# Fitting an antibody to a DUF6894 protein

A glutamate on one helix of our target is touched by all three heavy-chain binding loops of the starting antibody. Around it lie a hydrophobic patch and loops crowded with charge. The target is a DUF6894 domain-containing protein from Hyphomicrobiales, possibly a single domain of it, and our binder is an antibody Fv. Every structure and effect we discuss is a prediction, and none rests on a binding measurement.

Here is the target: MPRYYFNIDDGRRLLRDEDGTEFATEEAMRADASRLLPEIARDEIRGEGTRELSLAVRDEAGRDVFAARLAFTAEGPAPSDPSG

Here is the starting antibody: VH: EVQLQESGPSLVKPSQTLSLTCSVTGDSVADNGWSWIRKFPGNKLEYMGYILVAGAKNYHPSLKSRISITRDTSKNQYYLQLNSVTTEDTATYYCASYHGVVWGAGTTVTVSS VL: DIVLTQSPATLSVTPGDSVSLSCRASQSVDDRLHWYQQKSHESPRLLIKYASTLLSGIPSRFSGSGSGTDFTLSINSVETEDFGMYFCQQRDIELTTFGGGTKLEIK

Computed backbone of the complex, before any changes:
């Protein structure tokens, strides 16, 4: 089965995936990959400003086969933490 | 309600491979990130690593050469494999969700001849 | 490589006292600092995420503060069920580490 490698940049750190994961098809890989950045970002929206997460997926030949970017902007006064 | 349960041997000999299973109920292994953490005698915690959706992984640098975290979405389980164990790997092992909200009860593994 | 230093190592108190536990990071972690409680024979329990956000179901006597390198967990009027270990954790996608812990024990 094709193996894909997921590199993730959260604006502070870069995760380089050296192990990779096998998928039956590129379509199956893209379906899972599209949920990765939202999973990381689940709690990231807090306070003000703009944040960006990026994903780059490579195949075993080192070719870029998929990329995604999740950007969000929090605006306005969010006075002290609204409980929860 | 999400529940996690560790299973595996309680005793492993030095130089062998420690293999643990985390069984997940109430959620799909494929839809979330999961981690392994261990607690040594003396109450020191070590974050061993995680596996995210799509299988993206990361490991503690000191374990990177001998650790593997994998999953089987059809069994709704994820796994820890730690090769070439020594007595210093004696610990209580926990599976947990990536964000740290849900934990298993832990399983104590002793590495001894 | 981020080192979290917790102090004091042990804190002996009487129920009803208010206490503060310290966690200091070797480099800035912004607000990415979390607090766990672990009682004897239990799994760790997440109390506070992102320095100051209390998890659902955690008593309001717990609070957290700080950013950058210096963080505090406060317990207002300690109850008998609060005795146990407290760990800070910094988390990002590349590196997750725990502090060495503070033992909160009855005086």
């Amino acid at each position: 089965m094709p193996r894909y490698y997921f590199n993730i940049d959260d604006g502070r750190r870069l995760l380089r995936d050296e192990d990779g994961t096998e998928f039956a098809t590129e379509e199956a890989m893209r379906a899972d990959a599209s949920r990765l950045l939202p999973e990381i970002a689940r709690d990231e929206i807090r306070g003000e400003g703009t944040r960006e997460l990026s994903l780059a997926v490579r195949d075993e030949a080192g070719r870029d086969v998929f990329a995604a970017r999740l950007a969000f902007t929090a605006e306005g006064p969010a006075p002290s933490d609204p409980s929860g | 309600e999400v529940q996690l349960q560790e299973s595996g041997p309680s005793l492993v000999k030095p130089s062998q491979t420690l293999s643990l299973t985390c069984s997940v109920t109430g959620d799909s292994v494929a839809d979330n990130g999961w981690s392994w953490i261990r607690k040594f005698p003396g109450n020191k915690l070590e974050y061993m690593g995680y596996i995210l959706v799509a299988g993206a992984k990361n490991y503690h640098p000191s374990l990177k050469s001998r650790i593997s975290i994998t999953r089987d979405t059809s069994k709704n389980q994820y796994y820890l494999q730690l090769n070439s164990v020594t007595t210093e790997d004696t610990a209580t092992y926990y599976c947990a969700s990536y964000h740290g909200v849900v934990w298993g009860a832990g399983t104590t593994v002793t590495v001894s001849s | 490589d981020i080192v979290l230093t917790q102090s004091p190592a042990t804190l002996s108190v009487t129920p009803g006292d208010s206490v503060s536990l310290s966690c200091r990071a070797s480099q800035s972690v912004d607000d990415r600092l979390h607090w766990y409680q672990q009682k004897s024979h239990e799994s760790p329990r997440l109390l506070i995420k992102y320095a100051s956000t209390l998890l659902s179901g955690i008593p309001s006597r717990f609070s957290g503060s700080g950013s950058g390198t210096d963080f505090t967990l406060s317990i207002n009027s300690v109850e008998t069920e609060d005795f146990g270990m407290y760990f800070c954790q910094q988390r990002d996608i590349e590196l997750t580490t725990f502090g060495g812990g503070t033992k909160l024990e009855i005086k």

Numbering runs sequentially along each chain, without an antibody numbering scheme. Antibody residues are labelled heavy or light, and unlabelled residues belong to the target. Each candidate is made from the best design so far, the baseline, and compared with it.

## 1. Heavy A54L

With heavy A54L, computed binding goes down. The alanine, in CDR-H2, rests against F6 and D32 while its backbone hydrogen-bonds to T21. Leucine keeps all that and reaches F23, A33 and L36. However, heavy A56 loses L36 and heavy K57 loses D19. The larger side chain seems to win its contacts at its neighbours' expense, and we keep the alanine.

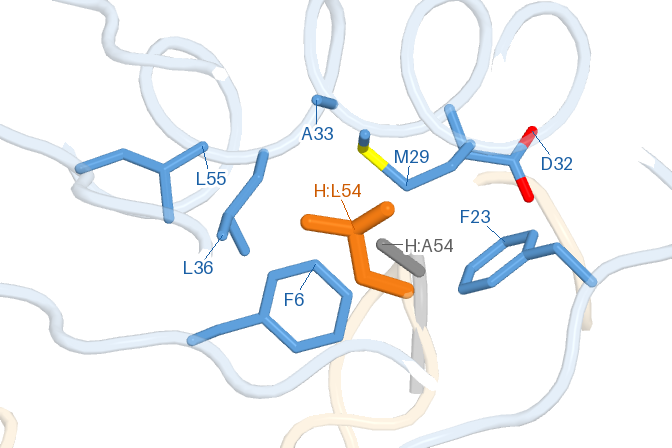
Heavy A54L near target F6, F23, D32, A33 and L36, with the old side chain in gray, the new one in orange and target residues in blue. The close-ups each come from a single predicted structure, whose polar contacts are dashed; only those that persist from model to model count as bonds in the text.

## 2. Light S52H

Light S52H leaves predicted binding essentially unchanged. Neither serine nor histidine makes a lasting target contact from this CDR-L2 position, so the ring probably has nothing to work with. The baseline stays.

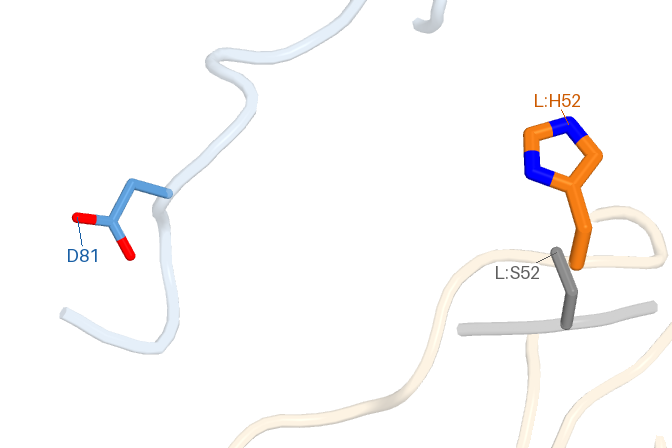
Light S52H, shown with target D81.

## 3. Light D92Y + light I93N

The candidate with light D92Y + light I93N is predicted to bind far more weakly. In CDR-L3, the aspartate forms a salt bridge with R13, and the isoleucine lies against I8, D10 and L15. After the edits, the tyrosine leans on R12 and the asparagine only grazes R13. Elsewhere, some contacts form, but the salt bridge from light K49 to D43 breaks.

Putting a polar amide beside I8 and L15 is a plausible cost, although this pair cannot tell us how much each edit contributes. Neither is kept.

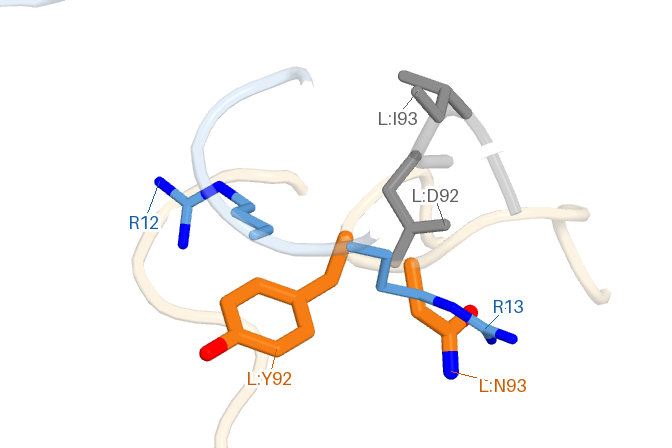
Light D92Y + light I93N near target R12 and R13, with the old binder laid onto the new pose.

## 4. Heavy G33Y

Predicted affinity decreases with heavy G33Y. This CDR-H1 glycine hydrogen-bonds through its backbone to E39, our helix glutamate. Tyrosine trades that bond for side-chain contact with E39 and a hydrogen bond to the backbone of I40. Meanwhile, heavy L52 loses E39 and I40, and heavy N32 loses its bond to R42. The ring apparently crowds an existing fit, so glycine remains.

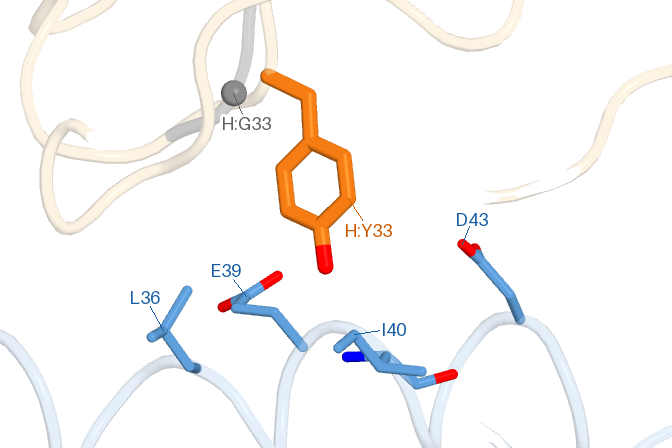
Heavy G33Y beside target L36, E39, I40 and D43.

## 5. Light R32Y

With light R32Y, computed binding goes up. The CDR-L1 arginine has a salt bridge to E44, but it also sits close to R12, R46 and R51, all positive like itself. Tyrosine lies against R12 and E44 and hydrogen-bonds to E44 and R51. Nearby, new hydrogen bonds link light Q27 to R13, light R91 to R12 and light I93 to D10, while light S28 loses its bond to R12.

Relief of charge repulsion is a likely explanation, and an aromatic face is a good partner for arginine. This candidate becomes the baseline.

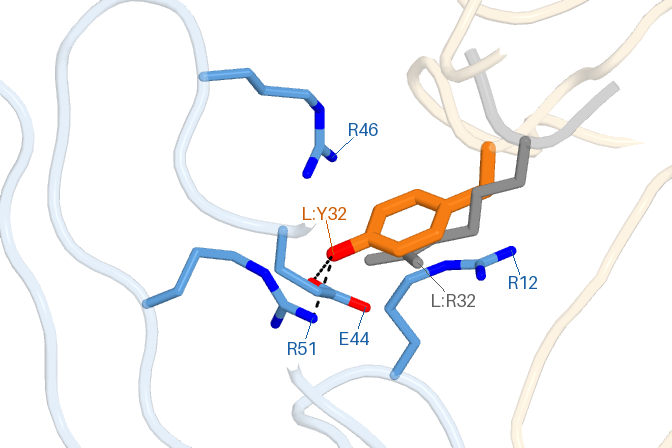
Light R32Y among target R12, E44, R46 and R51.

## 6. Heavy H99S

Heavy H99S is computed to be unfavorable. From CDR-H3, histidine hydrogen-bonds to the backbone of E39 and rests against R42. Serine does neither and merely brushes D43, and the light-chain hydrogen bonds we just gained disappear too. Serine is probably too short to span this gap. We keep histidine.

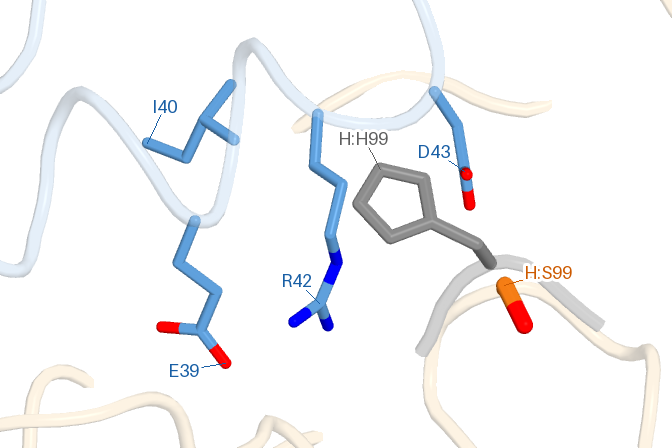
Heavy H99S near target E39, I40, R42 and D43.

## 7. Heavy N32S

Predicted binding holds about level with heavy N32S. In the present baseline, this CDR-H1 asparagine has only faint contact with E39 and R42, and serine retains a faint contact with E39. There seems to be little to lose here, and the edit is not carried forward.

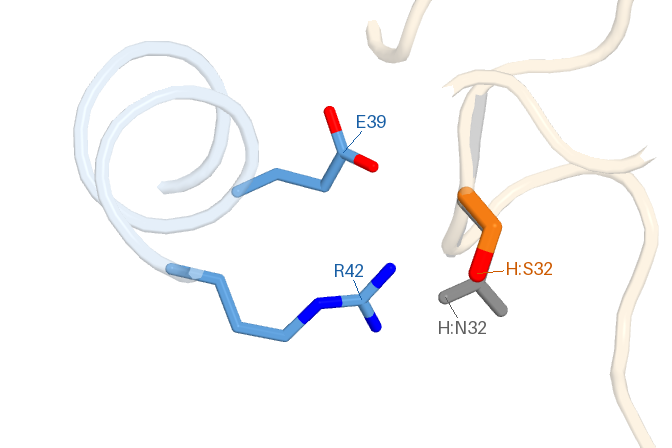
Heavy N32S with target E39 and R42.

## 8. Heavy A56P

The heavy A56P candidate is predicted to bind more tightly. Alanine in this part of CDR-H2 only skims F6, I8, T21 and L36, whereas proline settles against F6, I8 and L36. Heavy Y50 also gains contact with L15, and heavy K57 forms a salt bridge with D19. The gain comes despite losing the hydrogen bonds from light Q27, light R91 and light I93.

Proline's compact, nonpolar ring appears to suit the hydrophobic patch, and it may also steady the loop. This is our new baseline.

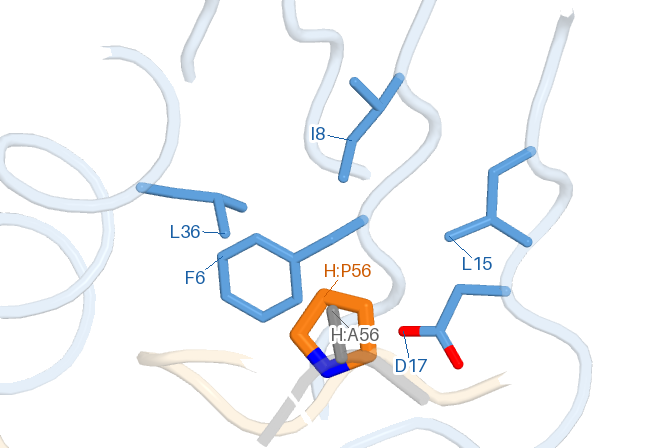
Heavy A56P with target F6, I8, L15, D17 and L36.

## 9. Heavy V53T + heavy P56R

With heavy V53T + heavy P56R, predicted affinity decreases sharply. Threonine adds a hydrogen bond to E39 but gives up valine's contact with R35. Arginine still touches F6, I8 and L36, reaches D17, and hydrogen-bonds to the backbones of F6 and L15. Around them, heavy Y50 and heavy N58 lose L15, and heavy K57 loses its salt bridge.

The new hydrogen bonds may not repay the cost of burying a charge among hydrophobic residues, but we cannot separate the two edits. Both are dropped.

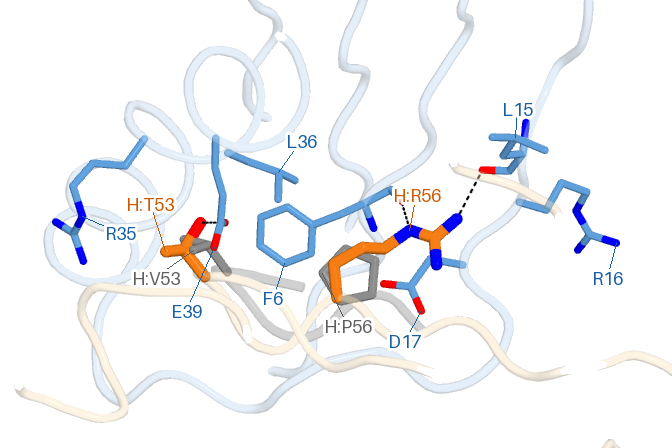
Heavy V53T + heavy P56R with target F6, L15, D17, R35, L36 and E39.

## 10. Heavy A54L

Heavy A54L, now on the proline-containing baseline, sends computed binding far down. Leucine keeps alanine's contacts with F6, D32 and T21 and adds F23 and A33. But heavy V53 loses R35, and heavy P56 loses I8 and L36. As before, extra bulk seems to lift the neighbours off the target, this time including the proline. Alanine stays.

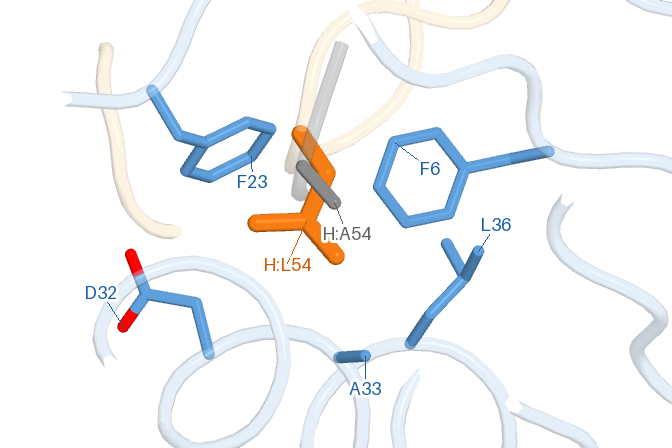
Heavy A54L among target F6, F23, D32, A33 and L36.

## 11. Light D92A

For light D92A, predicted binding is about unchanged. The salt bridge to R13 goes, leaving alanine only glancing contact with R12 and R13, and heavy K57 loses its bridge to D19. These bridges seem to be worth little, as is common for charges exposed to water. That also makes the missing aspartate an unlikely sole cause of the drop in candidate 3. The baseline stands.

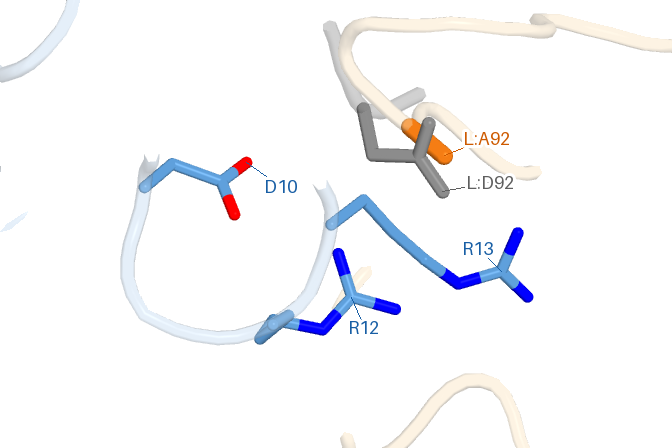
Light D92A near target D10, R12 and R13.

## 12. Heavy A54Y

Predicted binding is greatly reduced by heavy A54Y. Tyrosine retains the backbone bond to T21 and the contact with D32, but leaves F6 and hydrogen-bonds to R35. Heavy D31 and heavy V53 both lose R35, and heavy P56 loses L36, while the light chain gains some contacts. Together with the leucine results, this suggests that the space fits only a small side chain. We keep alanine.

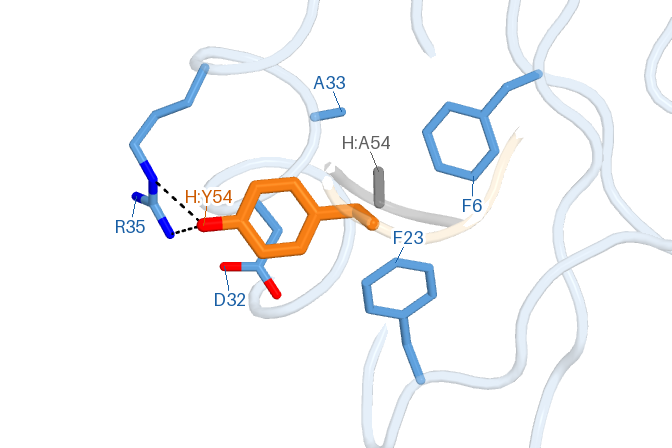
Heavy A54Y with target F6, F23, D32, A33 and R35.

## 13. Heavy V101D + light D92N

With heavy V101D + light D92N, predicted affinity increases. In CDR-H3, valine hardly reaches R42, but aspartate forms a salt bridge with it. In CDR-L3, asparagine stays against R13 without the former salt bridge. Light Q27 and light R91 regain their hydrogen bonds. On the other side of the ledger, light K49 now sits near the like-charged R42, heavy P56 loses L36, heavy K57 loses its bridge to D19, and light Y32 loses its bond to R51.

The R42 bridge is an attractive explanation, but neither edit is tested alone, so the credit belongs to the pair. Both enter the baseline.

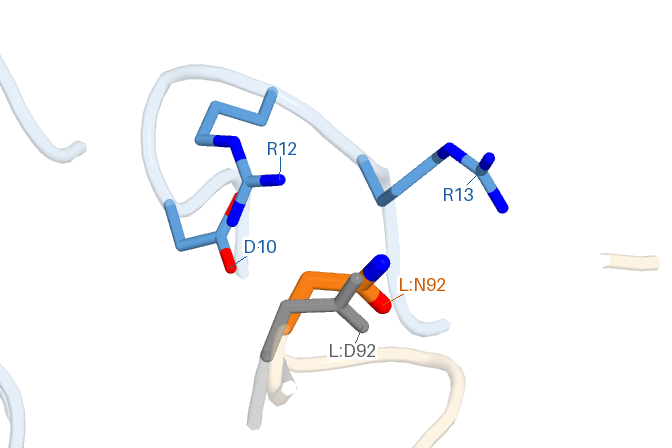
Light D92N near target D10, R12 and R13.

## 14. Light Y32F

Light Y32F makes no clear difference to computed binding. Removing the hydroxyl removes the hydrogen bond to E44, yet the ring still lies against R12 and E44 and now touches R51. Heavy P56 also regains L36. This suggests that an uncharged ring matters more here than the hydroxyl does. Tyrosine remains.

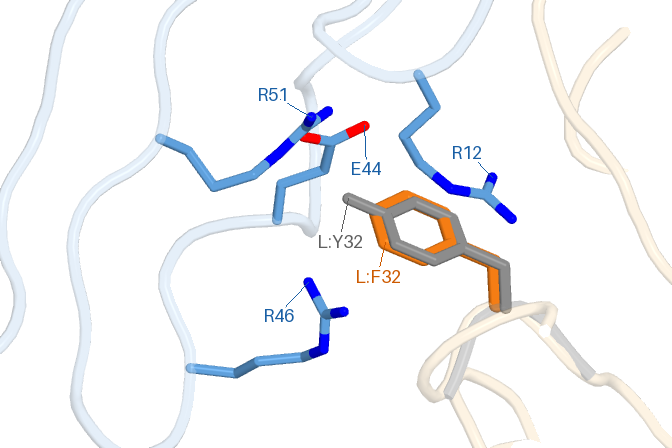
Light Y32F among target R12, E44, R46 and R51.

## 15. Heavy V53Y

The heavy V53Y candidate is predicted to bind more weakly. Valine sits against R35 and E39 on the helix. Tyrosine keeps R35 and picks up D32 and L36, but it leaves E39, and heavy A54 loses its backbone bond to T21. The large ring probably shifts CDR-H2 out of position, and we keep valine.

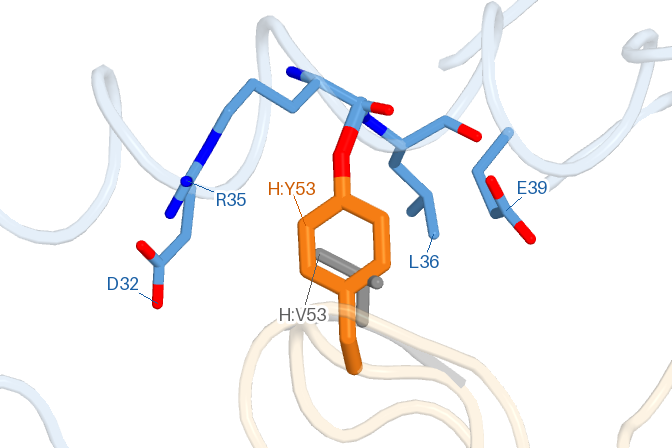
Heavy V53Y along target D32, R35, L36 and E39.

## 16. Heavy G55Q

Computed binding goes down with heavy G55Q. Glutamine makes fuller contact with T21 than glycine does. Heavy L52 gains E39 and heavy P56 gains L36, while heavy Y50 loses L15. These contacts do not readily explain the result. The loop may need a backbone shape that glycine adopts more easily, and the baseline keeps it.

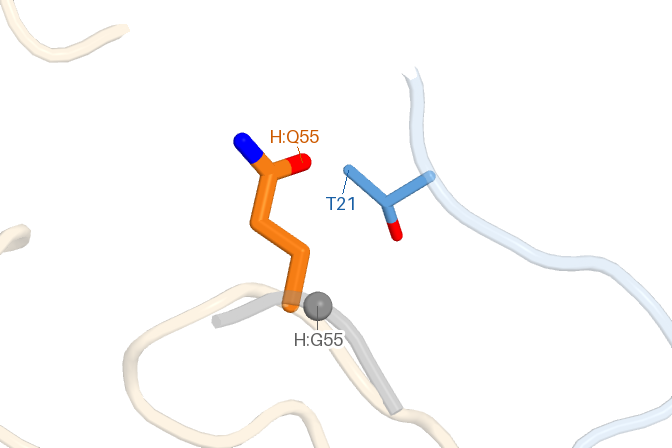
Heavy G55Q beside target T21.

## 17. Light D30E

With light D30E, predicted affinity stays about the same. The CDR-L1 aspartate forms a salt bridge with R12, while the longer glutamate rests against R12 and bridges to R51. Heavy A54 and heavy P56 also gain contact with L36. Exchanging one arginine partner for another looks like an even trade, and the edit is not kept.

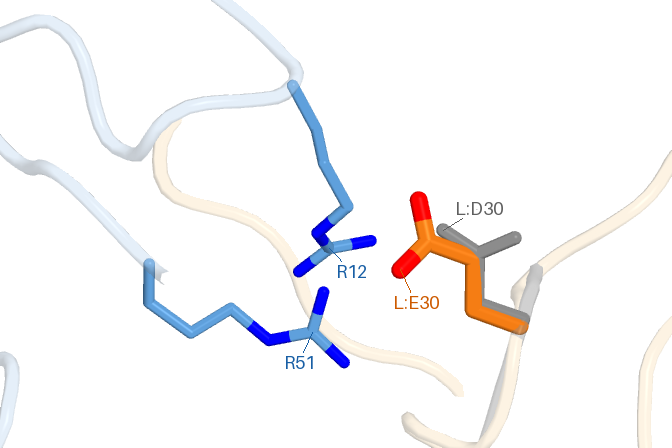
Light D30E with target R12 and R51.

## What this target wants

The best design is candidate 13, carrying heavy A56P + heavy V101D + light R32Y + light D92N. It is predicted to bind far more tightly than the starting antibody, and its modelled interface is a confident one.

Here is its sequence: VH: EVQLQESGPSLVKPSQTLSLTCSVTGDSVADNGWSWIRKFPGNKLEYMGYILVAGPKNYHPSLKSRISITRDTSKNQYYLQLNSVTTEDTATYYCASYHGDVWGAGTTVTVSS VL: DIVLTQSPATLSVTPGDSVSLSCRASQSVDDYLHWYQQKSHESPRLLIKYASTLLSGIPSRFSGSGSGTDFTLSINSVETEDFGMYFCQQRNIELTTFGGGTKLEIK

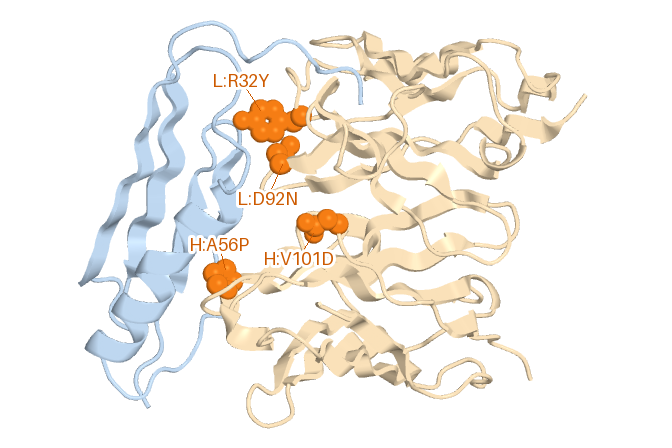
The final complex, with the target in pale blue, the binder in pale orange and the side chains that differ from the start as orange spheres.

At the hydrophobic patch around F6, I8 and L36, the predictions favor a compact CDR-H2: valine at heavy 53, alanine at heavy 54, glycine at heavy 55 and proline at heavy 56. Heavy L52 covers L36 and I40. Light I93 reaches I8, L15 and I40 and is probably best left hydrophobic, although it is only ever changed as part of a pair.

Around E39 and R42, they favor glycine at heavy 33 and histidine at heavy 99. An aspartate at heavy 101 supplies a partner for R42 and is favored together with asparagine at light 92. Among R12, R46 and R51, they favor a neutral aromatic ring at light 32, either tyrosine or phenylalanine, with acidic neighbours at light 30 and light 31 pairing with the arginines.

The predictions argue against a positive charge in that arginine cluster, against shortening heavy 99 to serine, and against bulk at heavy 33 or heavy 53 to 55. On this target, they favor side chains that fill the available space while leaving their neighbours' contacts in place.